The target is flavin reductase from Actinomycetes.

Target sequence: MHELDSRQVNEADFRAVMGSVCGPVAVVTAMEGDAARGTTVSAFCSLSLRPPLVMVALDLSSRLLAHIRRSQRCGVNILGSHQVDLARAFATKADEKFAGVAWRSAQGVPRLDGAAGWLACDLDALVPCGDHAIVVGAVTDAHSADAEPLAYVRQSFGVLAPPA

Starting nanobody, numbered sequentially along the chain: QVQLVESGGGLVQPGGSLRLSCAASGFKLKFLDMGWFRQDPGKEREFVAALWSSDGSTAYADSVKGRFTISRDNAKNTLYLQMNNPKPEDTAVYYCARNPHFRKSRSAEDYDYWGQGTQVTVSS

Structure prediction before any mutation:
Amino acid sequence: MHELDSRQVNEADFRAVMGSVCGPVAVVTAMEGDAARGTTVSAFCSLSLRPPLVMVALDLSSRLLAHIRRSQRCGVNILGSHQVDLARAFATKADEKFAGVAWRSAQGVPRLDGAAGWLACDLDALVPCGDHAIVVGAVTDAHSADAEPLAYVRQSFGVLAPPA
Amino acid sequence: QVQLVESGGGLVQPGGSLRLSCAASGFKLKFLDMGWFRQDPGKEREFVAALWSSDGSTAYADSVKGRFTISRDNAKNTLYLQMNNPKPEDTAVYYCARNPHFRKSRSAEDYDYWGQGTQVTVSS
């Protein structure tokens, strides 16, 4: 094996830097037939206003990614600070994540009750990048609630404090 | 509703050409891996060709390389198989199918929806 490329990044350093990024906590959802599916992500952001686009990164092996490729629609549920238990539940690989969860179908995708924000999306683009894919969603419905958004940094959940 | 409808089959002479079409509805072809398979009576479906959504690359069974070409038209939401220089052993029912998994696969069991098939007969 030849020597490392002079621009190779130490993986532990990369993870330490990414731990310092304050991120959103969202649950991306899709339907598999009549069954609701979802997973917790922090790799979410807005992309465009005209047209309204958002993006999420999903692992290429994600079962949710396959569901989104089939249905070509997804929901994005921006969790509120009161929903840490939902964030944890949807971060697991359990088969029955929606048991005991309050949700409803909205524009053909699962919408979680009580979320701070809601987006329904058509799949607009899907771009493999390394071990993940960027899923670009064209927003078809949006709702904002008055709940405090849930934040995630250094593997801890929190809220944004108002400036002094 | 998801549908895949093959057409363009029929009788062709060896050394001729034939183009199969697979019209899709209920989903956009470009977001899924798409494949052509073929089947003789009493046999399992055999991989023929695939078009991978991830990078637009293609794969072919060794028996058809250099003779068949898979392609798609996204505006028409239609998959094609151009069959040049067909041989009698290419006689079969041809199926188009979709694979929703983000892993390239030539295995029929990874394809979740199939068309009804179109018969291709290469005269001997």

All structures and outcomes described here are computed predictions rather than measurements, and real binding may differ.

The first design makes p.Arg98Thr in the nanobody's CDR3, where the arginine only grazes target Arg70. The substitution is predicted to improve binding. Thr98 hydrogen-bonds to Arg70, binder Leu32 settles against target Arg69 and Arg70, and binder Tyr113 gains a contact with Arg70 as Pro100 loses one. A short, neutral side chain probably leaves its neighbours room to gather around the target arginine. This design becomes the template, the best so far, on which further substitutions are made.

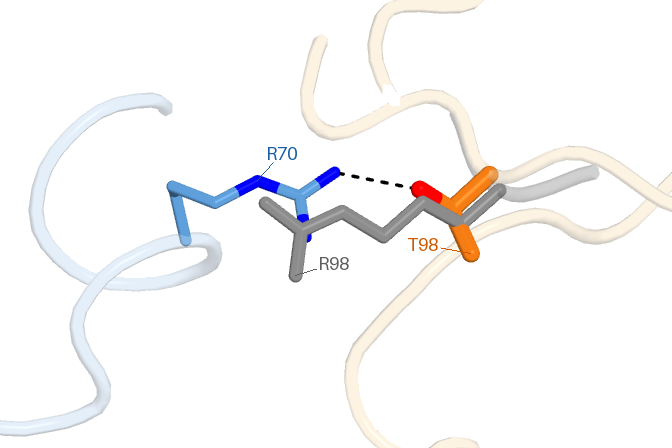
The site of p.Arg98Thr with target Arg70, showing the old side chain in gray, the new one in orange and the target in blue. Here and below, any dashes link polar atoms that lie close in one sampled model; the text goes by what most predictions agree on, which may be fewer bonds.

At the same position, p.Thr98Glu puts an acid in place of the threonine that hydrogen-bonds to target Arg70. Predicted binding is reduced. Glu98 forms a salt bridge with Arg70, and binder Asp112 adds packing there, but Leu32 and Tyr113 no longer rest against that arginine. The charge pair apparently does not repay the packing that the longer side chain disturbs, and the template keeps Thr98.

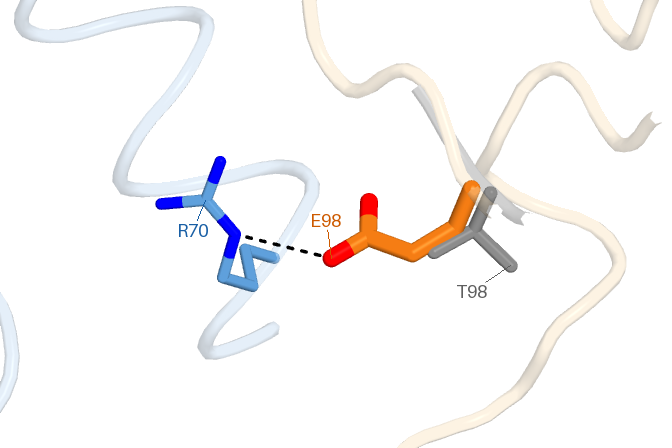
The substitution p.Thr98Glu beside target Arg70.

In CDR1, p.Leu32Phe replaces the leucine lying against target Arg69 and Arg70. This is predicted to be severely damaging. The nanobody can no longer be placed reliably on the target, so there are no new contacts to interpret. The aromatic ring may be too bulky for the space that leucine fills.

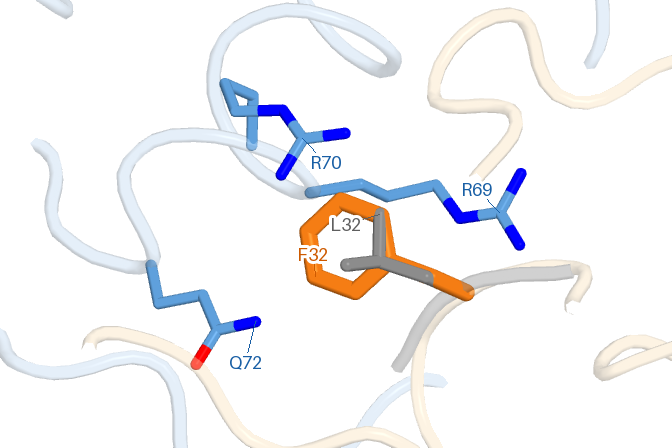
The p.Leu32Phe variant overlaid on the template's pose, with target Arg69, Arg70 and Gln72.

The design p.Thr98Arg + p.His101Asn alters two CDR3 residues: Thr98 hydrogen-bonds to target Arg70, and His101 bonds through its backbone to target Arg69. The pair is expected to reduce affinity. Asn101 preserves the backbone bond, while Arg98 brings a positive charge close to Arg70, which regains binder Pro100 but loses Leu32 and Tyr113. This largely reverses the first design's changes and points to Arg98 as the cause, although the asparagine is not tested alone.

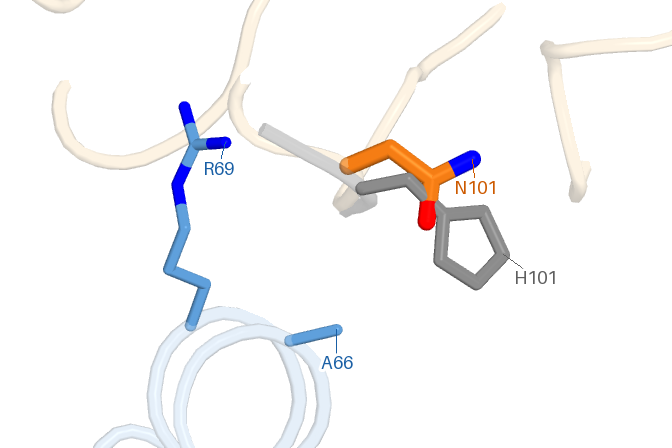
The p.His101Asn substitution with target Ala66 and Arg69.

Next, p.Phe27Asn changes a CDR1 phenylalanine that makes only glancing contact with target Arg70 and Gln72. It is predicted to impair binding. Asn27 hydrogen-bonds to the backbone of Arg70 and leans on Gln72, but Arg70 loses both its packing with binder Leu32 and its hydrogen bond with Thr98. The phenylalanine may support the surrounding loops, which would make it useful despite its slight contact with the target.

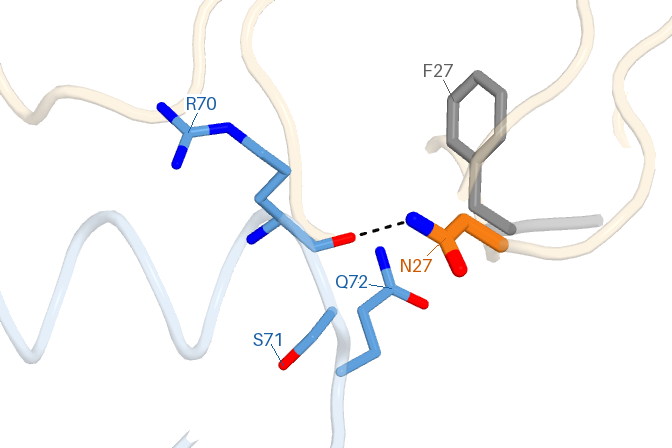
The site of p.Phe27Asn with target Arg70, Ser71 and Gln72.

One residue along, p.Lys28Pro replaces a lysine whose backbone hydrogen-bonds to target Gln72. Predicted binding is greatly reduced, and no dependable arrangement of the complex emerges. Proline lacks an amide hydrogen and restricts the backbone, so it could remove that bond or bend CDR1 out of shape.

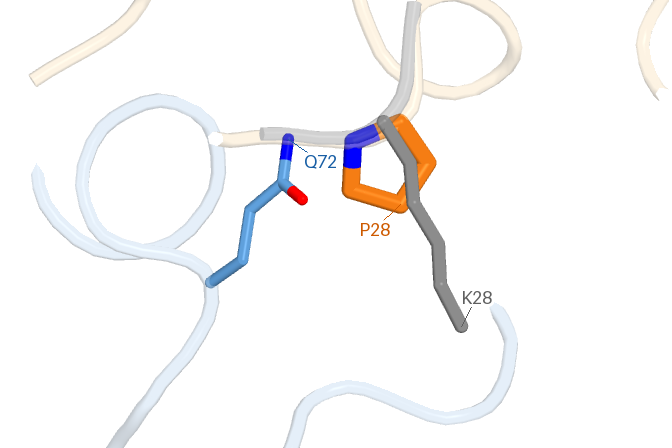
The p.Lys28Pro variant overlaid on the template's pose, with target Gln72.

The design p.Phe27Thr + p.Leu32Thr exchanges two hydrophobic CDR1 residues, the first at the fringe of target Arg70 and Gln72, the second packed against Arg69 and Arg70. It is expected to reduce affinity sharply. The binder's position on the target becomes uncertain. Two small polar side chains plausibly leave the loop underpacked, but their effects cannot be separated.

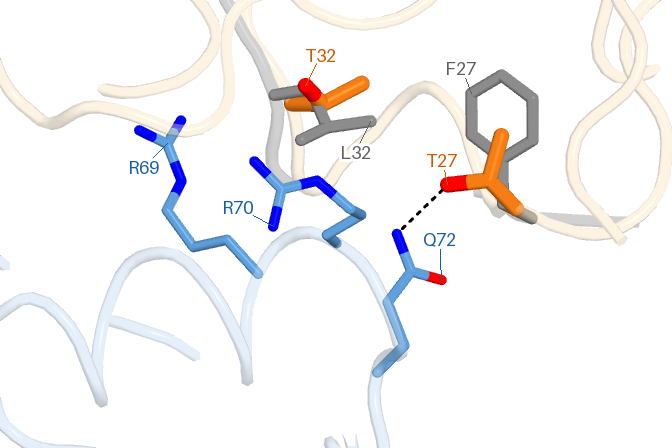
The substitutions p.Phe27Thr + p.Leu32Thr with target Arg69, Arg70 and Gln72.

Three aromatic residues change in p.Phe31Leu + p.Phe102Leu + p.Tyr113Gln. In CDR1, Phe31 covers target Gln72 and the strand from Leu123 to Leu126, and its backbone bonds to Arg69. In CDR3, Phe102 touches target Leu60, Arg69, Leu126 and Pro128, while Tyr113 lies against Arg70. The combination is predicted to be damaging. Leu31 keeps the backbone bond but no longer reaches target Asp124, Ala125 or Leu126. Leu102 trades target Pro128 for Leu65, and Gln113 hardly meets Arg70. The smaller side chains probably cover too little surface, though no single one can be blamed.

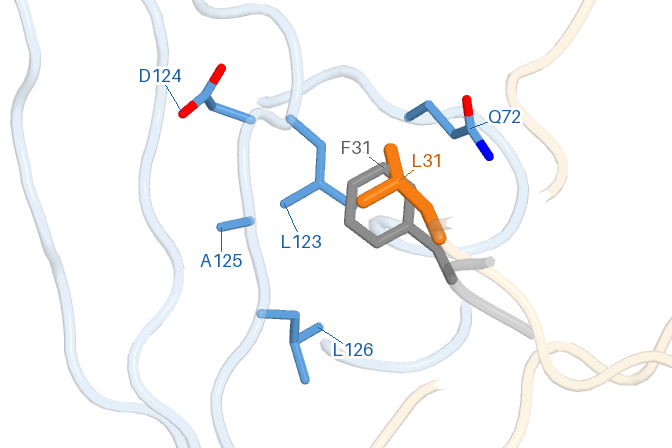
The p.Phe31Leu substitution with target Gln72 and Leu123 through Leu126.

In CDR2, p.Ser53Trp replaces a serine that hydrogen-bonds to target Arg69. Predicted binding is greatly improved. Trp53 gives up that bond and spreads across target Leu60, Arg69, Leu126 and Pro128, taking over the last three from binder Phe102, while Pro100 returns to target Arg70. The broad indole ring likely buries this mostly hydrophobic patch more effectively than the earlier arrangement. Trp53 joins Thr98 in the template.

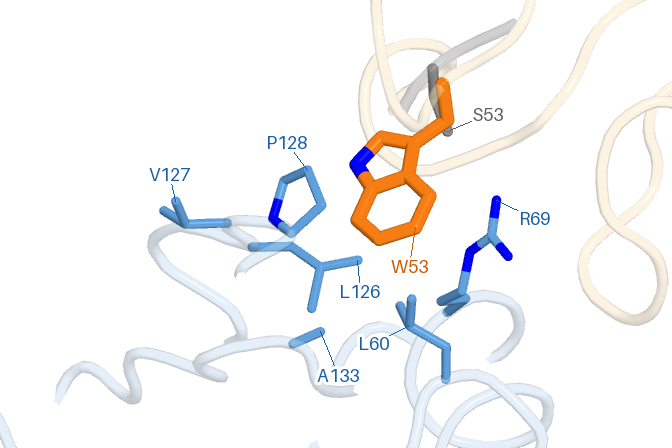
The site of p.Ser53Trp with target Leu60, Arg69, Leu126, Val127, Pro128 and Ala133.

The design p.His101Asp + p.Phe102Tyr returns to CDR3, where His101 now only brushes target Ala66 and Phe102 has no consistent partner. The pair is predicted to be advantageous. The backbone of Asp101 hydrogen-bonds to target Arg69, and Tyr102 rests on target Leu60 and Ser61. The loop seems to find a new footing beside the tryptophan, and an acid may suit this arginine-rich surface. Either substitution could be responsible, and both enter the template.

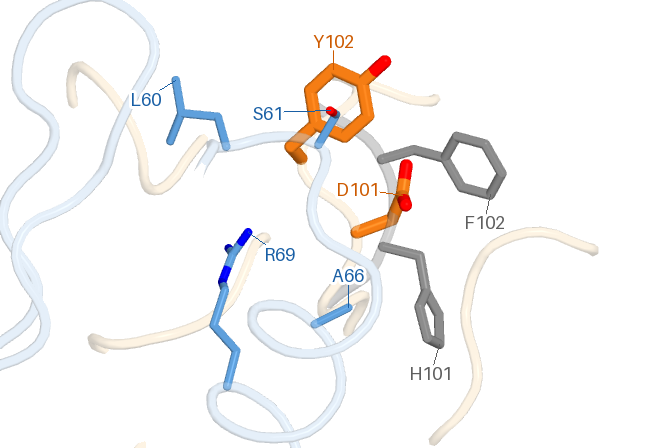
The substitutions p.His101Asp + p.Phe102Tyr with target Leu60, Ser61, Ala66 and Arg69.

With p.Thr98Arg + p.Tyr113Met, two partners of target Arg70 change together: the hydrogen-bonding threonine and the tyrosine packed against it. Predicted binding is essentially unchanged. Met113 makes no lasting target contact, while Arg98 lies against Arg70 despite their like charges. That packing, absent from the earlier Arg98 designs, may offset the repulsion and the lost contacts. The template stays as it is.

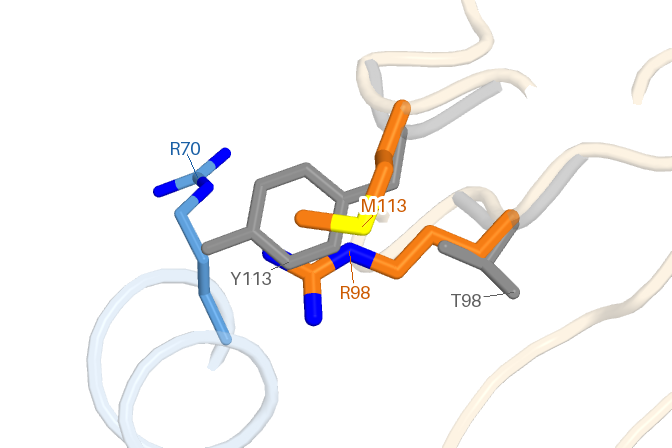
The substitutions p.Thr98Arg + p.Tyr113Met beside target Arg70.

The design p.Ser54Val + p.Asn99Ser + p.Tyr113Arg spans CDR2 and CDR3. Ser54 only skims target Pro128, Asn99 is marginally in touch with target Arg69 and Arg70, and Tyr113 lies against Arg70. Together the substitutions are expected to enhance affinity. Val54 packs against Pro128, and Ser99 remains peripheral. Arg113 runs alongside Arg70 and hydrogen-bonds to its backbone, while the bond from binder Thr98 disappears. The added hydrophobic contact and backbone bond may outweigh the closeness of two positive charges, although no substitution is isolated. All three are carried into the template.

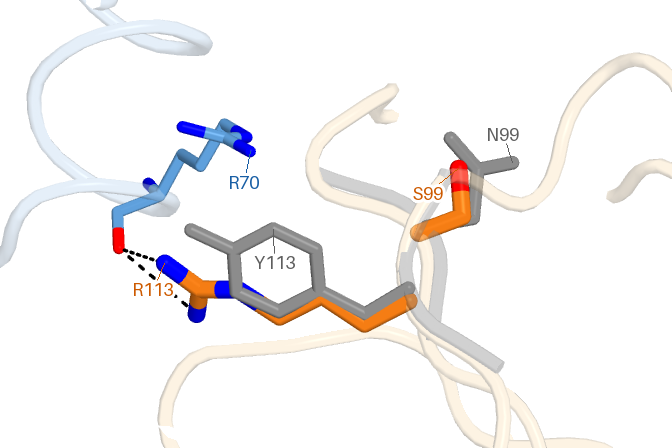
The substitutions p.Asn99Ser + p.Tyr113Arg with target Arg70.

In p.Leu32Ile + p.Asp112Thr, the residues replaced are the CDR1 leucine, now resting on target Arg69, and a CDR3 aspartate that forms a salt bridge with target Arg70. The design is predicted to impair binding severely. Ile32 scarcely reaches either arginine, and Thr112 offers Arg70 a neutral hydrogen bond. Both the altered branching at position 32 and the lost negative charge could contribute.

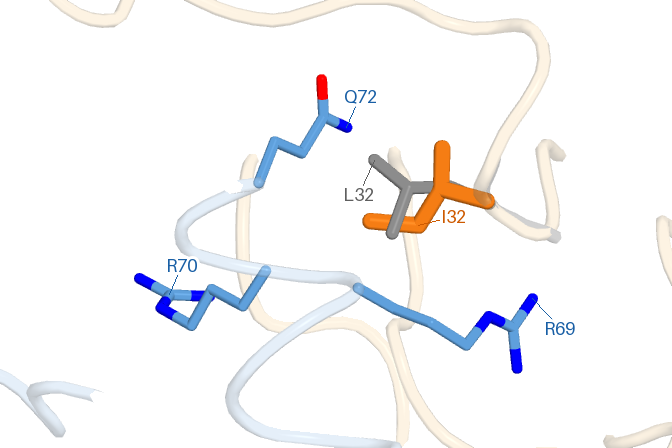
The p.Leu32Ile substitution with target Arg69, Arg70 and Gln72.

The single substitution p.Leu32Asn puts a polar side chain of similar size where leucine meets target Arg69. Predicted binding is sharply reduced. Asn32 hydrogen-bonds to the backbone of Arg69, but binder Phe31 loses contact with target Asp124, and Trp53 loses a hydrogen bond that it makes in the template to the backbone of target Leu126. Leucine's nonpolar packing probably helps position these aromatic residues, a role that the new bond does not fill.

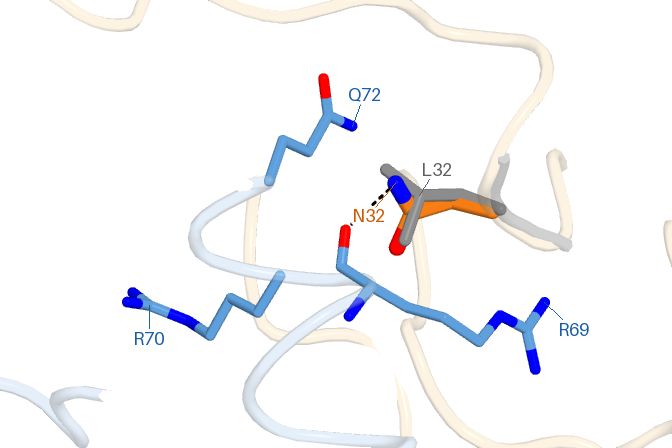
The site of p.Leu32Asn with target Arg69, Arg70 and Gln72.

The design p.Leu32Val + p.Ser99Leu shortens the leucine packed against target Arg69 and enlarges a serine that lightly touches the same residue. It is predicted to be strongly damaging. Val32 makes only faint contact with target Arg69 and Gln72, and Leu99 finds no stable partner. Binder Trp53 loses its bond to target Leu126 and its contact with Ala133, while Pro100 parts from target Ala66. Leu99 may share the blame, but the result fits the idea that position 32 needs leucine's particular shape.

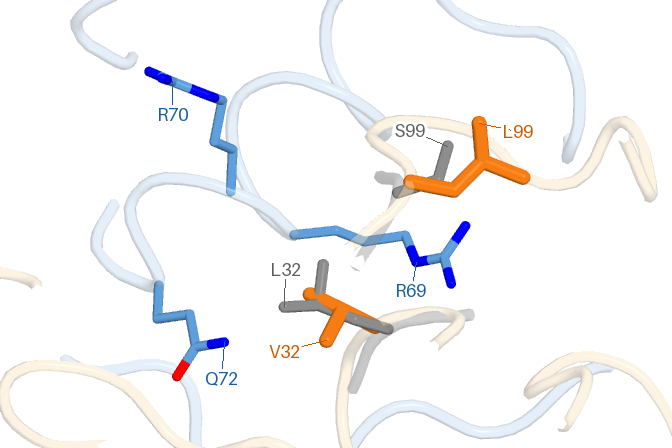
The substitutions p.Leu32Val + p.Ser99Leu with target Arg69, Arg70 and Gln72.

In CDR3, p.Asp101Tyr replaces the aspartate whose backbone bonds to target Arg69. The substitution is predicted to be tolerated, with no clear gain. Tyr101 rests on target Ala66 instead, binder Pro100 gains packing against Arg69, and Trp53 loses target Ala133. These changes appear to cancel, and the template retains Asp101.

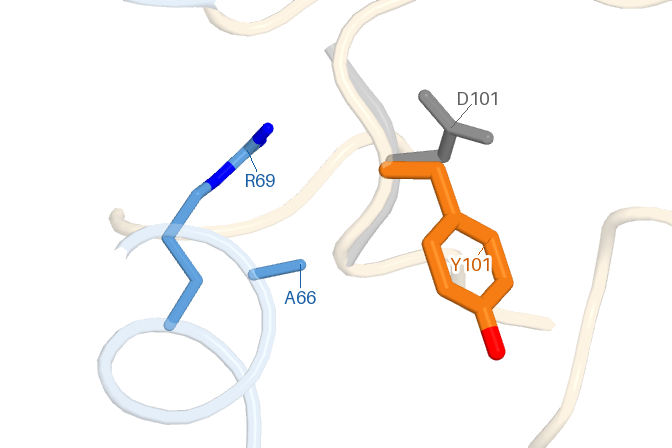
The site of p.Asp101Tyr with target Ala66 and Arg69.

The best design overall is p.Ser53Trp + p.Ser54Val + p.Arg98Thr + p.Asn99Ser + p.His101Asp + p.Phe102Tyr + p.Tyr113Arg. Its predicted binding is greatly improved over the starting nanobody, and its interface is modelled with confidence.

Final sequence: QVQLVESGGGLVQPGGSLRLSCAASGFKLKFLDMGWFRQDPGKEREFVAALWWVDGSTAYADSVKGRFTISRDNAKNTLYLQMNNPKPEDTAVYYCATSPDYRKSRSAEDYDRWGQGTQVTVSS

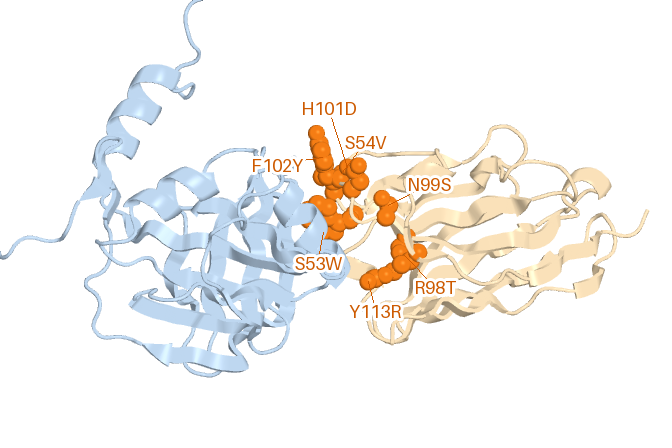
The whole final complex, with the target in pale blue, the binder in pale orange and the side chains that differ from the start as orange spheres.

The predictions favor a binder that surrounds the target's helical Arg69 and Arg70 and covers the neighbouring strand. On the binder, acidic Asp33 and Asp112 pair with Arg69 and Arg70 respectively, and the backbones of Phe31, Pro100 and Asp101 also hold Arg69. Large aromatic side chains suit the strand: Phe31 covers target Leu123 to Leu126, and Trp53, the clearest single gain, covers target Leu60, Leu126, Pro128 and Ala133. Binder Val54, Tyr102 and Arg113 extend the interface, though each is supported only in combination. Small, neutral threonine is favored at position 98, while position 101 accepts either aspartate or tyrosine.

The predictions also favor leaving CDR1 intact, with leucine at position 32, phenylalanine at 27 and no proline at 28, whose backbone bonds to target Gln72. They argue against adding a hydrogen bond or salt bridge at the expense of existing packing, since binder Glu98, Asn27 and Asn32 each gain a polar contact and still reduce predicted binding.